User: What surface of the target does the binder cover?

Expert: The target is UPF0102 protein DCR49_06690, from a Delongbacteria bacterium, and the surface spans a helix, the loop after it and neighbouring strands, mixing nonpolar and charged side chains. All structures and binding changes here come from computation, and no measurement confirms them.

User: These are the starting sequences, numbered sequentially rather than by an antibody scheme.

Target: MVTSKTDNKKTGNMGEDIAAQFLEDKGFRIIQRNFRYSTFGEIDIIAKQNEYLVFIEVKTYKTEEFGEPFLLVNRKKQEKIRKLAQIFMLQKKITDIDCRFDVIGIKIGKGDLGNLINHIDNAF

Nanobody binder: EVQLQASGGGFVQPGGSLRLSCAASGSLSSLVVVGWFRQAPGKEREFVSAILSLGDDTSYYADSVKGRFTISRDNSKNTVYLQMNSLRAEDTATYYCAPPIRGIGRRNYDYWGQGTQVTVSS

The two are predicted to dock like this:
């Protein structure tokens, strides 16, 4: 089977939708998705859980593409996400809440197989 | 890890002016945003103003200080300033400078460092 760029984009969009629903089921409130600022980059999901403002990186992959999902975010990407988080908080005047950076890995199931979700709190 | 230290507080009469300084132990650009916060006795800490520490000088102000306070930066000195004009008694507080992101799991942090006291009294 040959995958196209459209299929990979659908997979990424599907993964983010799965992550958002998973977070809502865990009691998170989604504040914003796909936050961008200038050319700095993008934060996939911003959500609130209890007393925390949580910035989430979503990693999506097909079951056969990876043996073990790795959820590491390299240091350069971590720095970008931290900077974007600071800008988001400035724009929204959010100043009195603790912050956290999480990673969610989504393995999209094949056929009728279910999806696998791995949520790492305070990943960086 | 860049540390921020606030200074320049003092006693002033209503209508007076003060300039606070926030000195960074390293490059301001590594922080992206530096903010001023204040806390009066018995009250919660509140946002005052913030500035981008790289790129343009985009800045934001709490409504209570808009038009009276001006935030600025000098990256060659790794310092952010808060010029406070037309001071009022309600501006009395300990002023802190910090990035807007706070550490996870610690609500009573030394993250803010020592603040600088501003007292506005006739």
């Amino acid at each position: 089977m040959v995958t196209s760029k459209t299929d990979n984009k659908k997979t990424g969009n599907m993964g983010e939708d799965i992550a958002a629903q998973f977070l809502e089921d865990k009691g998170f409130r989604i504040i914003q998705r796909n936050f961008r600022y200038s050319t700095f980059g993008e934060i996939d999901i911003i959500a609130k859980q209890n007393e925390y403002l949580v910035f989430i990186e979503v990693k999506t992959y097909k079951t056969e593409e990876f043996g073990e999902p790795f959820l590491l975010v390299n240091r350069k990407k971590q720095e970008k996400i931290r900077k974007l988080a600071q800008i988001f908080m400035l724009q929204k005047k959010i100043t009195d809440i603790d912050c956290r950076f999480d990673v969610i890995g989504i393995k999209i199931g094949k056929g009728d197989l279910g999806n696998l979700i791995n949520h790492i709190d305070n990943a960086f | 890890e860049v540390q921020l230290q606030a200074s320049g507080g003092g006693f002033v009469q209503p209508g007076g002016s003060l300039r606070l300084s926030c000195a960074a132990s390293g490059s301001l650009s590594s922080l992206v945003v530096v903010g001023w916060f204040r806390q009066a006795p018995g009250k919660e800490r509140e946002f005052v103003s913030a500035i981008l520490s790289l790129g343009d000088d985009t800045s934001y102000y709490a409504d209570s200080v808009k038009g009276r306070f001006t935030i600025s930066r000098d990256n060659s000195k790794n310092t952010v300033y808060l010029q406070m004009n037309s001071l009022r008694a309600e501006d009395t507080a300990t002023y802190y400078c910090a990035p807007p992101i706070r550490g996870i799991g610690r609500r009573n942090y030394d993250y803010w460092g020592q603040g600088t006291q501003v007292t506005v009294s006739s």

Each mutant modifies the incumbent, the best binder so far. What does V32H do in CDR1?

Expert: The starting binder has no reliable pose, so V32 has no assignable partners. Predicted affinity is lower with histidine. The mutant cannot be placed reliably either, leaving the cause open.

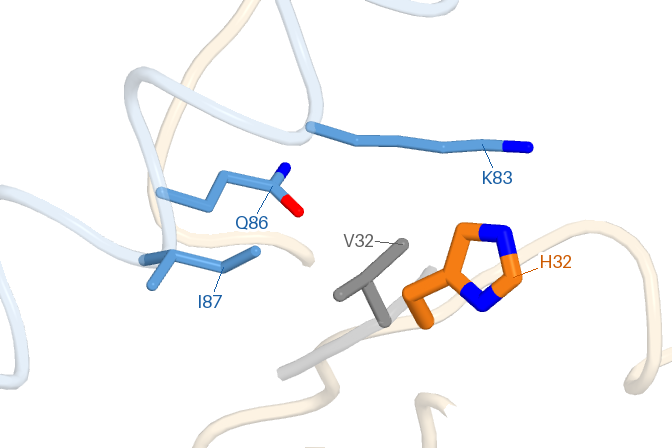
V32H near target K83, Q86 and I87, with the old side chain gray, the new one orange and target residues blue. Throughout, dashed lines are the polar contacts of just the one model drawn; the discussion ignores those that don't recur across predictions.

User: And V32R?

Expert: It replaces the same valine and is expected to hurt. Again there is no trustworthy pose to explain why, and the starting design remains the incumbent.

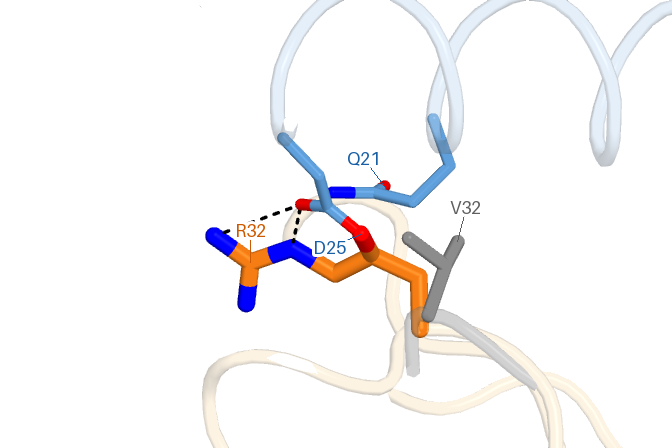
V32R near target Q21 and D25, with the old binder laid onto the new pose.

User: What about L52S+P100Y, in CDR2 and CDR3?

Expert: Neither original residue has dependable contacts. The mutant outperforms in silico and becomes the incumbent. Binder Y100 lies against target M89, L90, I94 and T95 and hydrogen-bonds to the I94 backbone, while binder S52 grazes target I87 and L90. A ring on that largely nonpolar patch plausibly anchors the binder, though the replacements arrive together and neither can claim the credit.

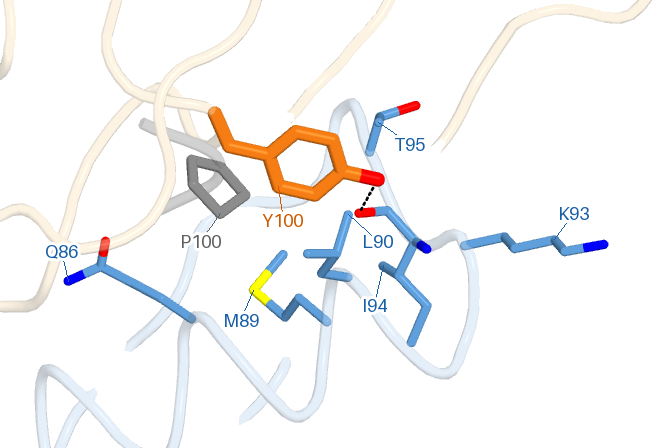
P100Y with target Q86, M89, L90, K93, I94 and T95.

User: How does T58I fare?

Expert: Binder T58, in CDR2, only brushes target Y37 and L90. The modelled interaction gets stronger, so isoleucine is carried forward. It rests on target Y37, L90 and Q91, probably suiting this greasy spot better than a hydroxyl does. Hydrogen bonds also form from binder S30 to target E79 and from the binder's D56 backbone to target Y37.

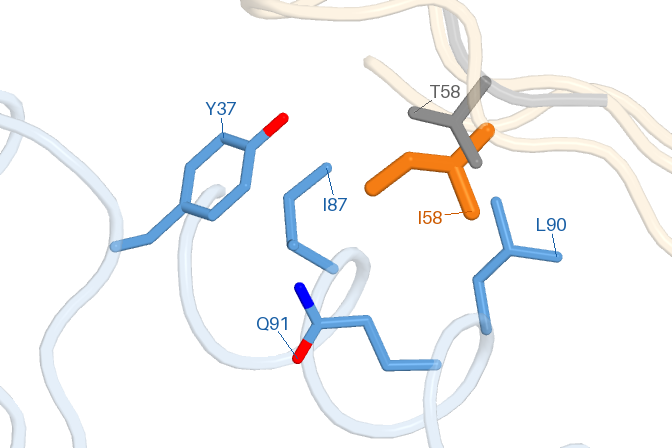
T58I with target Y37, I87, L90 and Q91.

User: What happens with I104P in CDR3?

Expert: Binder I104 contacts target R82, Q86 and F101, and its backbone hydrogen-bonds to R82. The mutant is predicted to bind much more weakly and has no dependable pose. Proline restricts the backbone and lacks an amide hydrogen, which may disrupt the loop.

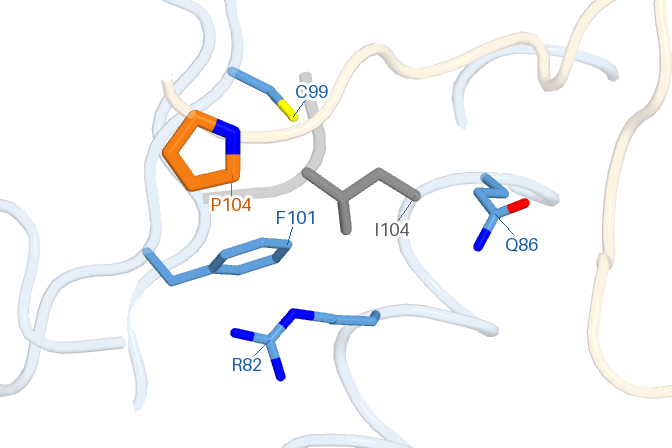
I104P with target R82, Q86, C99 and F101, the mutant laid onto the earlier design's pose.

User: And R102N, in the same loop?

Expert: Binder R102 forms a salt bridge with target D98. Predicted affinity is far lower. Asparagine makes no lasting contact and the binder shifts, gaining some packing elsewhere but losing CDR1 hydrogen bonds to target E79 and Q86. A short, neutral side chain presumably cannot replace the charge pair.

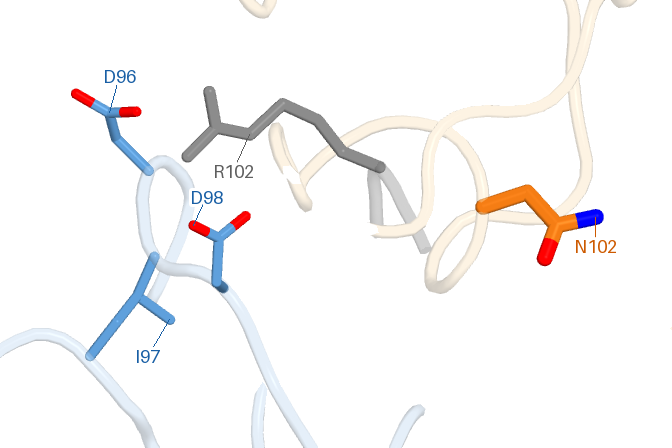
R102N with target D96, I97 and D98.

User: What does G103Q do?

Expert: Binder G103 just skims target C99. The replacement is expected to help and joins the incumbent. Glutamine lies against target C99 and F101 and hydrogen-bonds to R82 and the F124 backbone, apparently filling space that glycine leaves empty. Binder R102 now pairs backbone to backbone with target C99. Binder S29 takes over the bond to target E79, while binder Y100 and I104 stop packing on target I94 and R82, respectively.

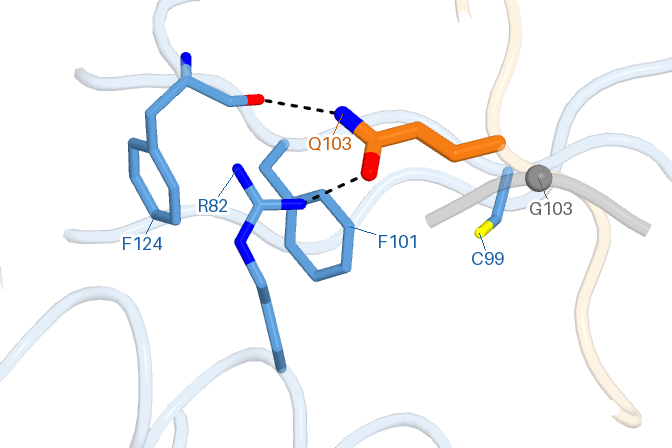
G103Q with target R82, C99, F101 and F124.

User: What about V32D on this incumbent?

Expert: Binder V32 now sits against target K83 and Q86, its backbone hydrogen-bonded to Q86. Aspartate underperforms badly in silico. It touches only K83, and binder S29 and S30 lose hydrogen bonds to the helix. Even beside a lysine, a carboxylate may be costly to shield from water.

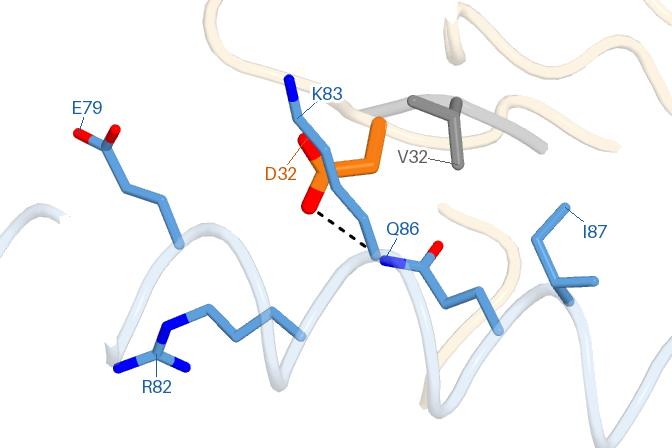
V32D with target E79, R82, K83, Q86 and I87.

User: And R102N, now that glutamine is next door?

Expert: Besides the salt bridge to target D98 and the backbone pairing with C99, the arginine here leans on target D96 and hydrogen-bonds to its backbone. The modelled interaction gets much weaker, and no credible pose remains. This acidic patch seems to need the long, positive side chain in either background.

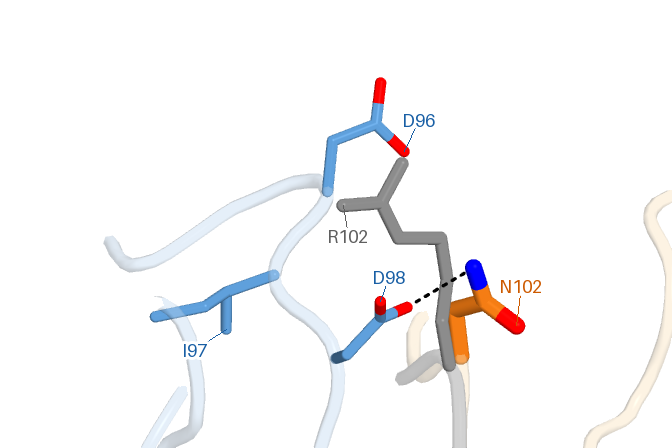
R102N with target D96, I97 and D98.

User: How about L54F+G55S in CDR2?

Expert: Binder L54 nestles against target Y37, F40 and I87, with a backbone hydrogen bond to Y37, which binder G55 touches lightly. The pair is expected to hurt considerably. Phenylalanine keeps the same packing partners without that bond, serine makes no steady contact, and CDR1 loses hydrogen bonds. Either the ring's bulk or the loss of glycine's flexibility could be responsible.

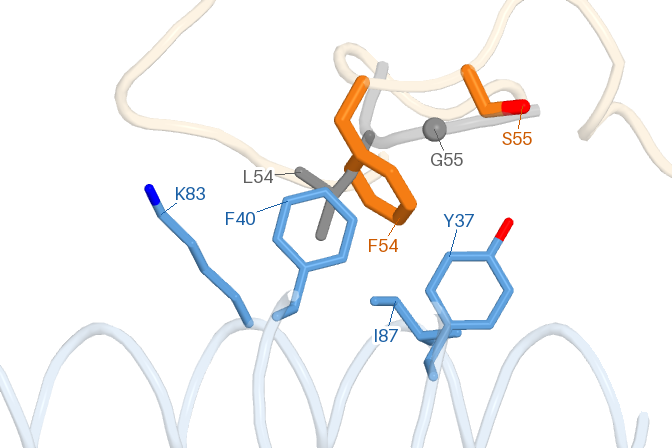
L54F+G55S with target Y37, F40, K83 and I87.

User: And L54I+I104T?

Expert: Binder L54 has those same contacts, while I104 now lies on target Y52 and R100 and pairs with the C99 backbone. Predicted affinity is much lower. Binder I54 loses target F40 and the bond to Y37. Binder T104 adds a hydrogen bond to the target's C99 backbone but loses R100. Poorer nonpolar packing is a plausible cause, at either site or both.

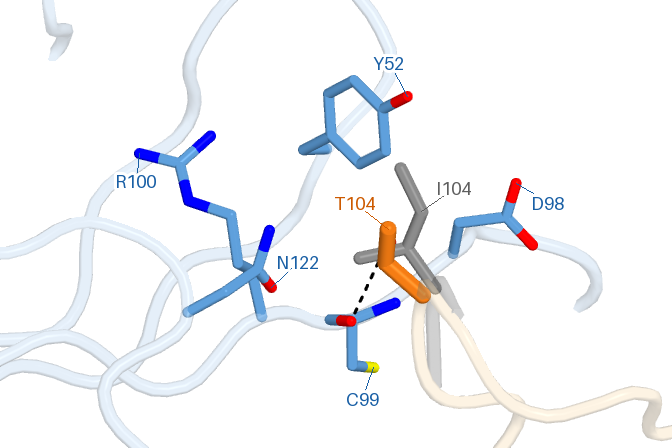
I104T with target Y52, D98, C99, R100 and N122.

User: What does Y100K+I104P do?

Expert: Binder Y100 covers target M89, L90 and T95 and bonds to the I94 backbone, and binder I104 is placed as just described. This mutant is predicted to bind far more weakly, with no reliable pose. Proline at 104 already hurts in silico by itself on an earlier incumbent, so lysine's share is unknown.

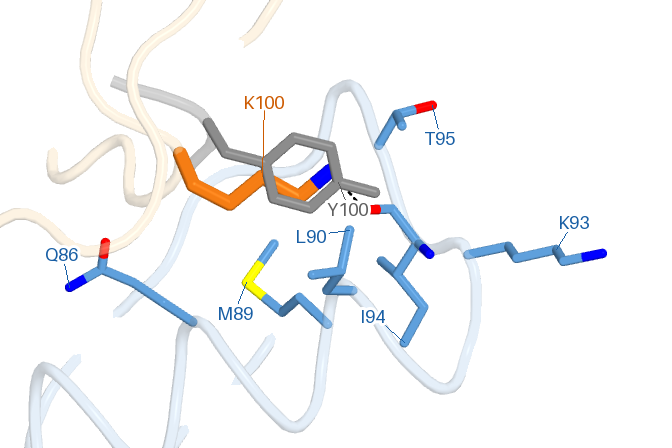
Y100K with target Q86, M89, L90, K93, I94 and T95.

User: What about S52M+I58E?

Expert: Binder S52 grazes target I87 and L90, and binder I58 rests on L90. The mutant underperforms in silico. Methionine gains packing with target Y37, I87 and L90, but glutamate leaves L90 and hardly reaches Y37. Putting a charge in place of a nonpolar contact may outweigh that gain, although neither replacement is tested alone.

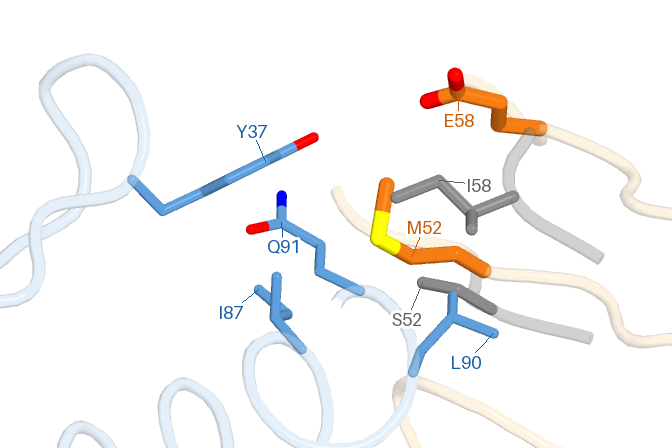
S52M+I58E with target Y37, I87, L90 and Q91.

User: How does V32I fare?

Expert: It adds one carbon to the valine lying against target K83 and Q86. The modelled interaction becomes much weaker. Isoleucine keeps valine's contacts and adds target I87, while binder S29 loses its bond to target E79. The fit may be tight, but the contacts do not explain so large a drop.

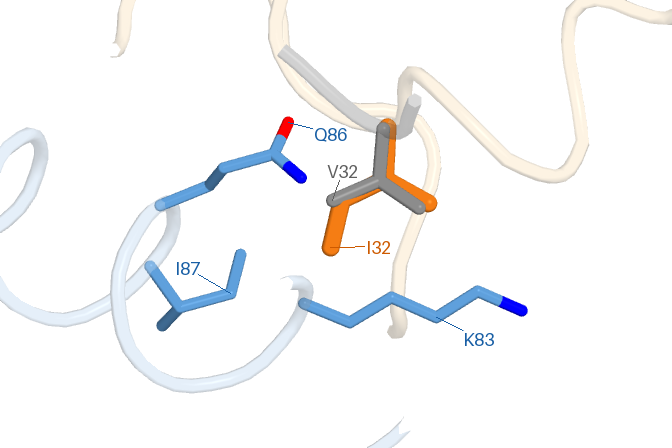
V32I with target K83, Q86 and I87.

User: And S52L+I104V?

Expert: This restores leucine where binder S52 skims target I87 and L90, and shortens the isoleucine on target Y52 and R100. Predicted affinity is essentially unchanged, and the incumbent stays. Leucine meets target Y37 and I87, while valine keeps isoleucine's contacts and adds target D98. Both replacements may be tolerated, or their effects may cancel. Binder S29 loses its bonds to target E79 and K83 here too, so that loss alone is a poor explanation for other mutants' declines.

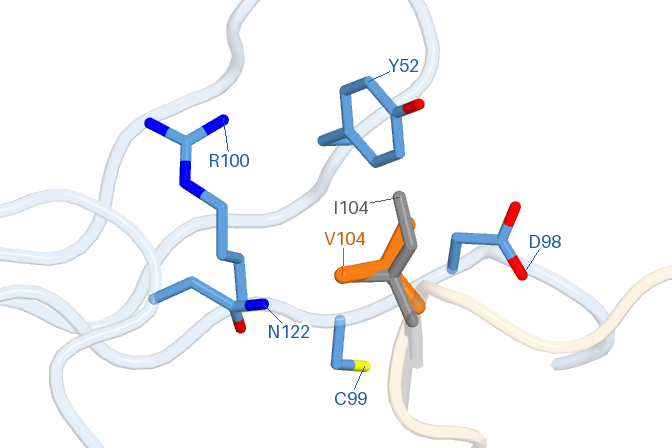
I104V with target Y52, D98, C99, R100 and N122.

User: What happens with V32Q?

Expert: Here too the outgoing valine contacts target K83 and Q86. Glutamine is expected to hurt substantially. Its side chain touches K83 and hydrogen-bonds to Q86, but the backbone bonds from binder positions 30 and 32 to Q86 disappear. Every alternative tried here is larger or more polar, suggesting that a compact nonpolar residue best seats CDR1 on the helix.

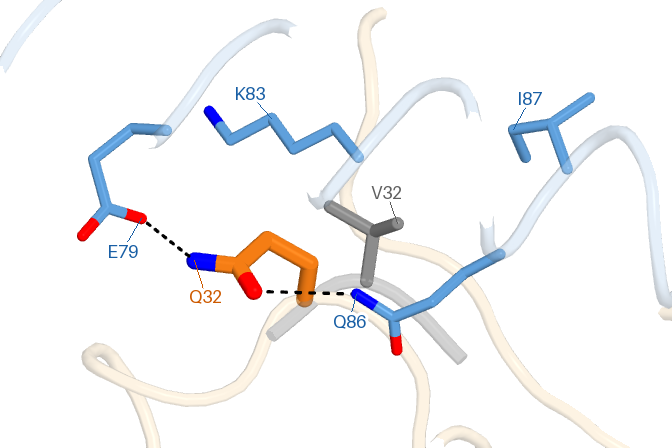
V32Q with target E79, K83, Q86 and I87.

User: And Y109N in CDR3?

Expert: Binder Y109 has no persistent contact with the target. The mutant is predicted to bind much more weakly. Asparagine makes no steady contact either, though binder S29 and S30 lose hydrogen bonds. Direct contacts cannot account for this; perhaps tyrosine supports the shape of CDR3.

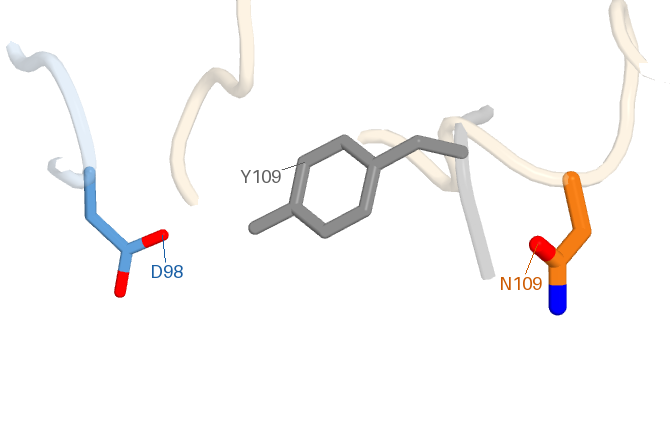
Y109N with target D98.

User: Which design is best overall?

Expert: The one carrying L52S+T58I+P100Y+G103Q. It is predicted to bind far more tightly than the starting design, with moderate confidence in its interface.

Final binder: EVQLQASGGGFVQPGGSLRLSCAASGSLSSLVVVGWFRQAPGKEREFVSAISSLGDDISYYADSVKGRFTISRDNSKNTVYLQMNSLRAEDTATYYCAPYIRQIGRRNYDYWGQGTQVTVSS

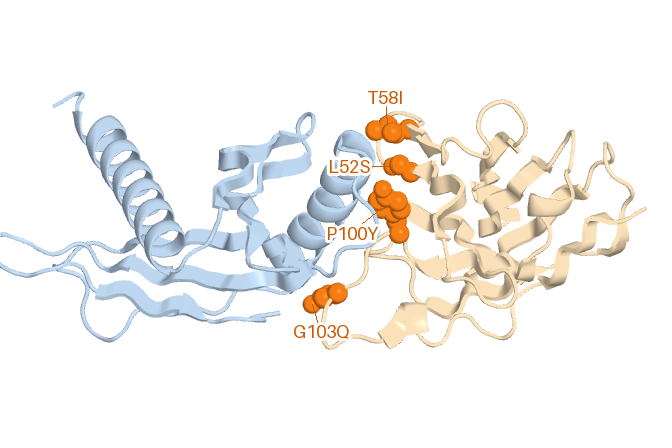
The final complex, with the target pale blue, the binder pale orange and side chains differing from the start as orange spheres.

User: So what does this target want from a binder?

Expert: The predictions favor nonpolar cover for its helix and the nearby aromatic residues: binder L54 on target Y37, F40 and I87, binder I58 on target L90, and binder Y100 on target M89, L90 and T95. The evidence for 54 and 100 comes only from paired replacements. Compact binder V32 suits target K83 and Q86, where the CDR1 backbone hydrogen-bonds to the helix.

Along the target strand containing C99, they favor backbone pairing with CDR3. Arginine at binder 102 meets acidic target D96 and D98, glutamine at 103 reaches target R82 and the F124 backbone, and isoleucine, or possibly valine, at 104 rests on target Y52 and R100. Binder position 52 appears more forgiving.

The predictions argue against larger or polar residues at binder 32, asparagine in place of R102 and proline at 104, and more tentatively against a charge at 58 or changes at 54 and 55. They also favor keeping binder Y109, even though it makes no steady contact with the target.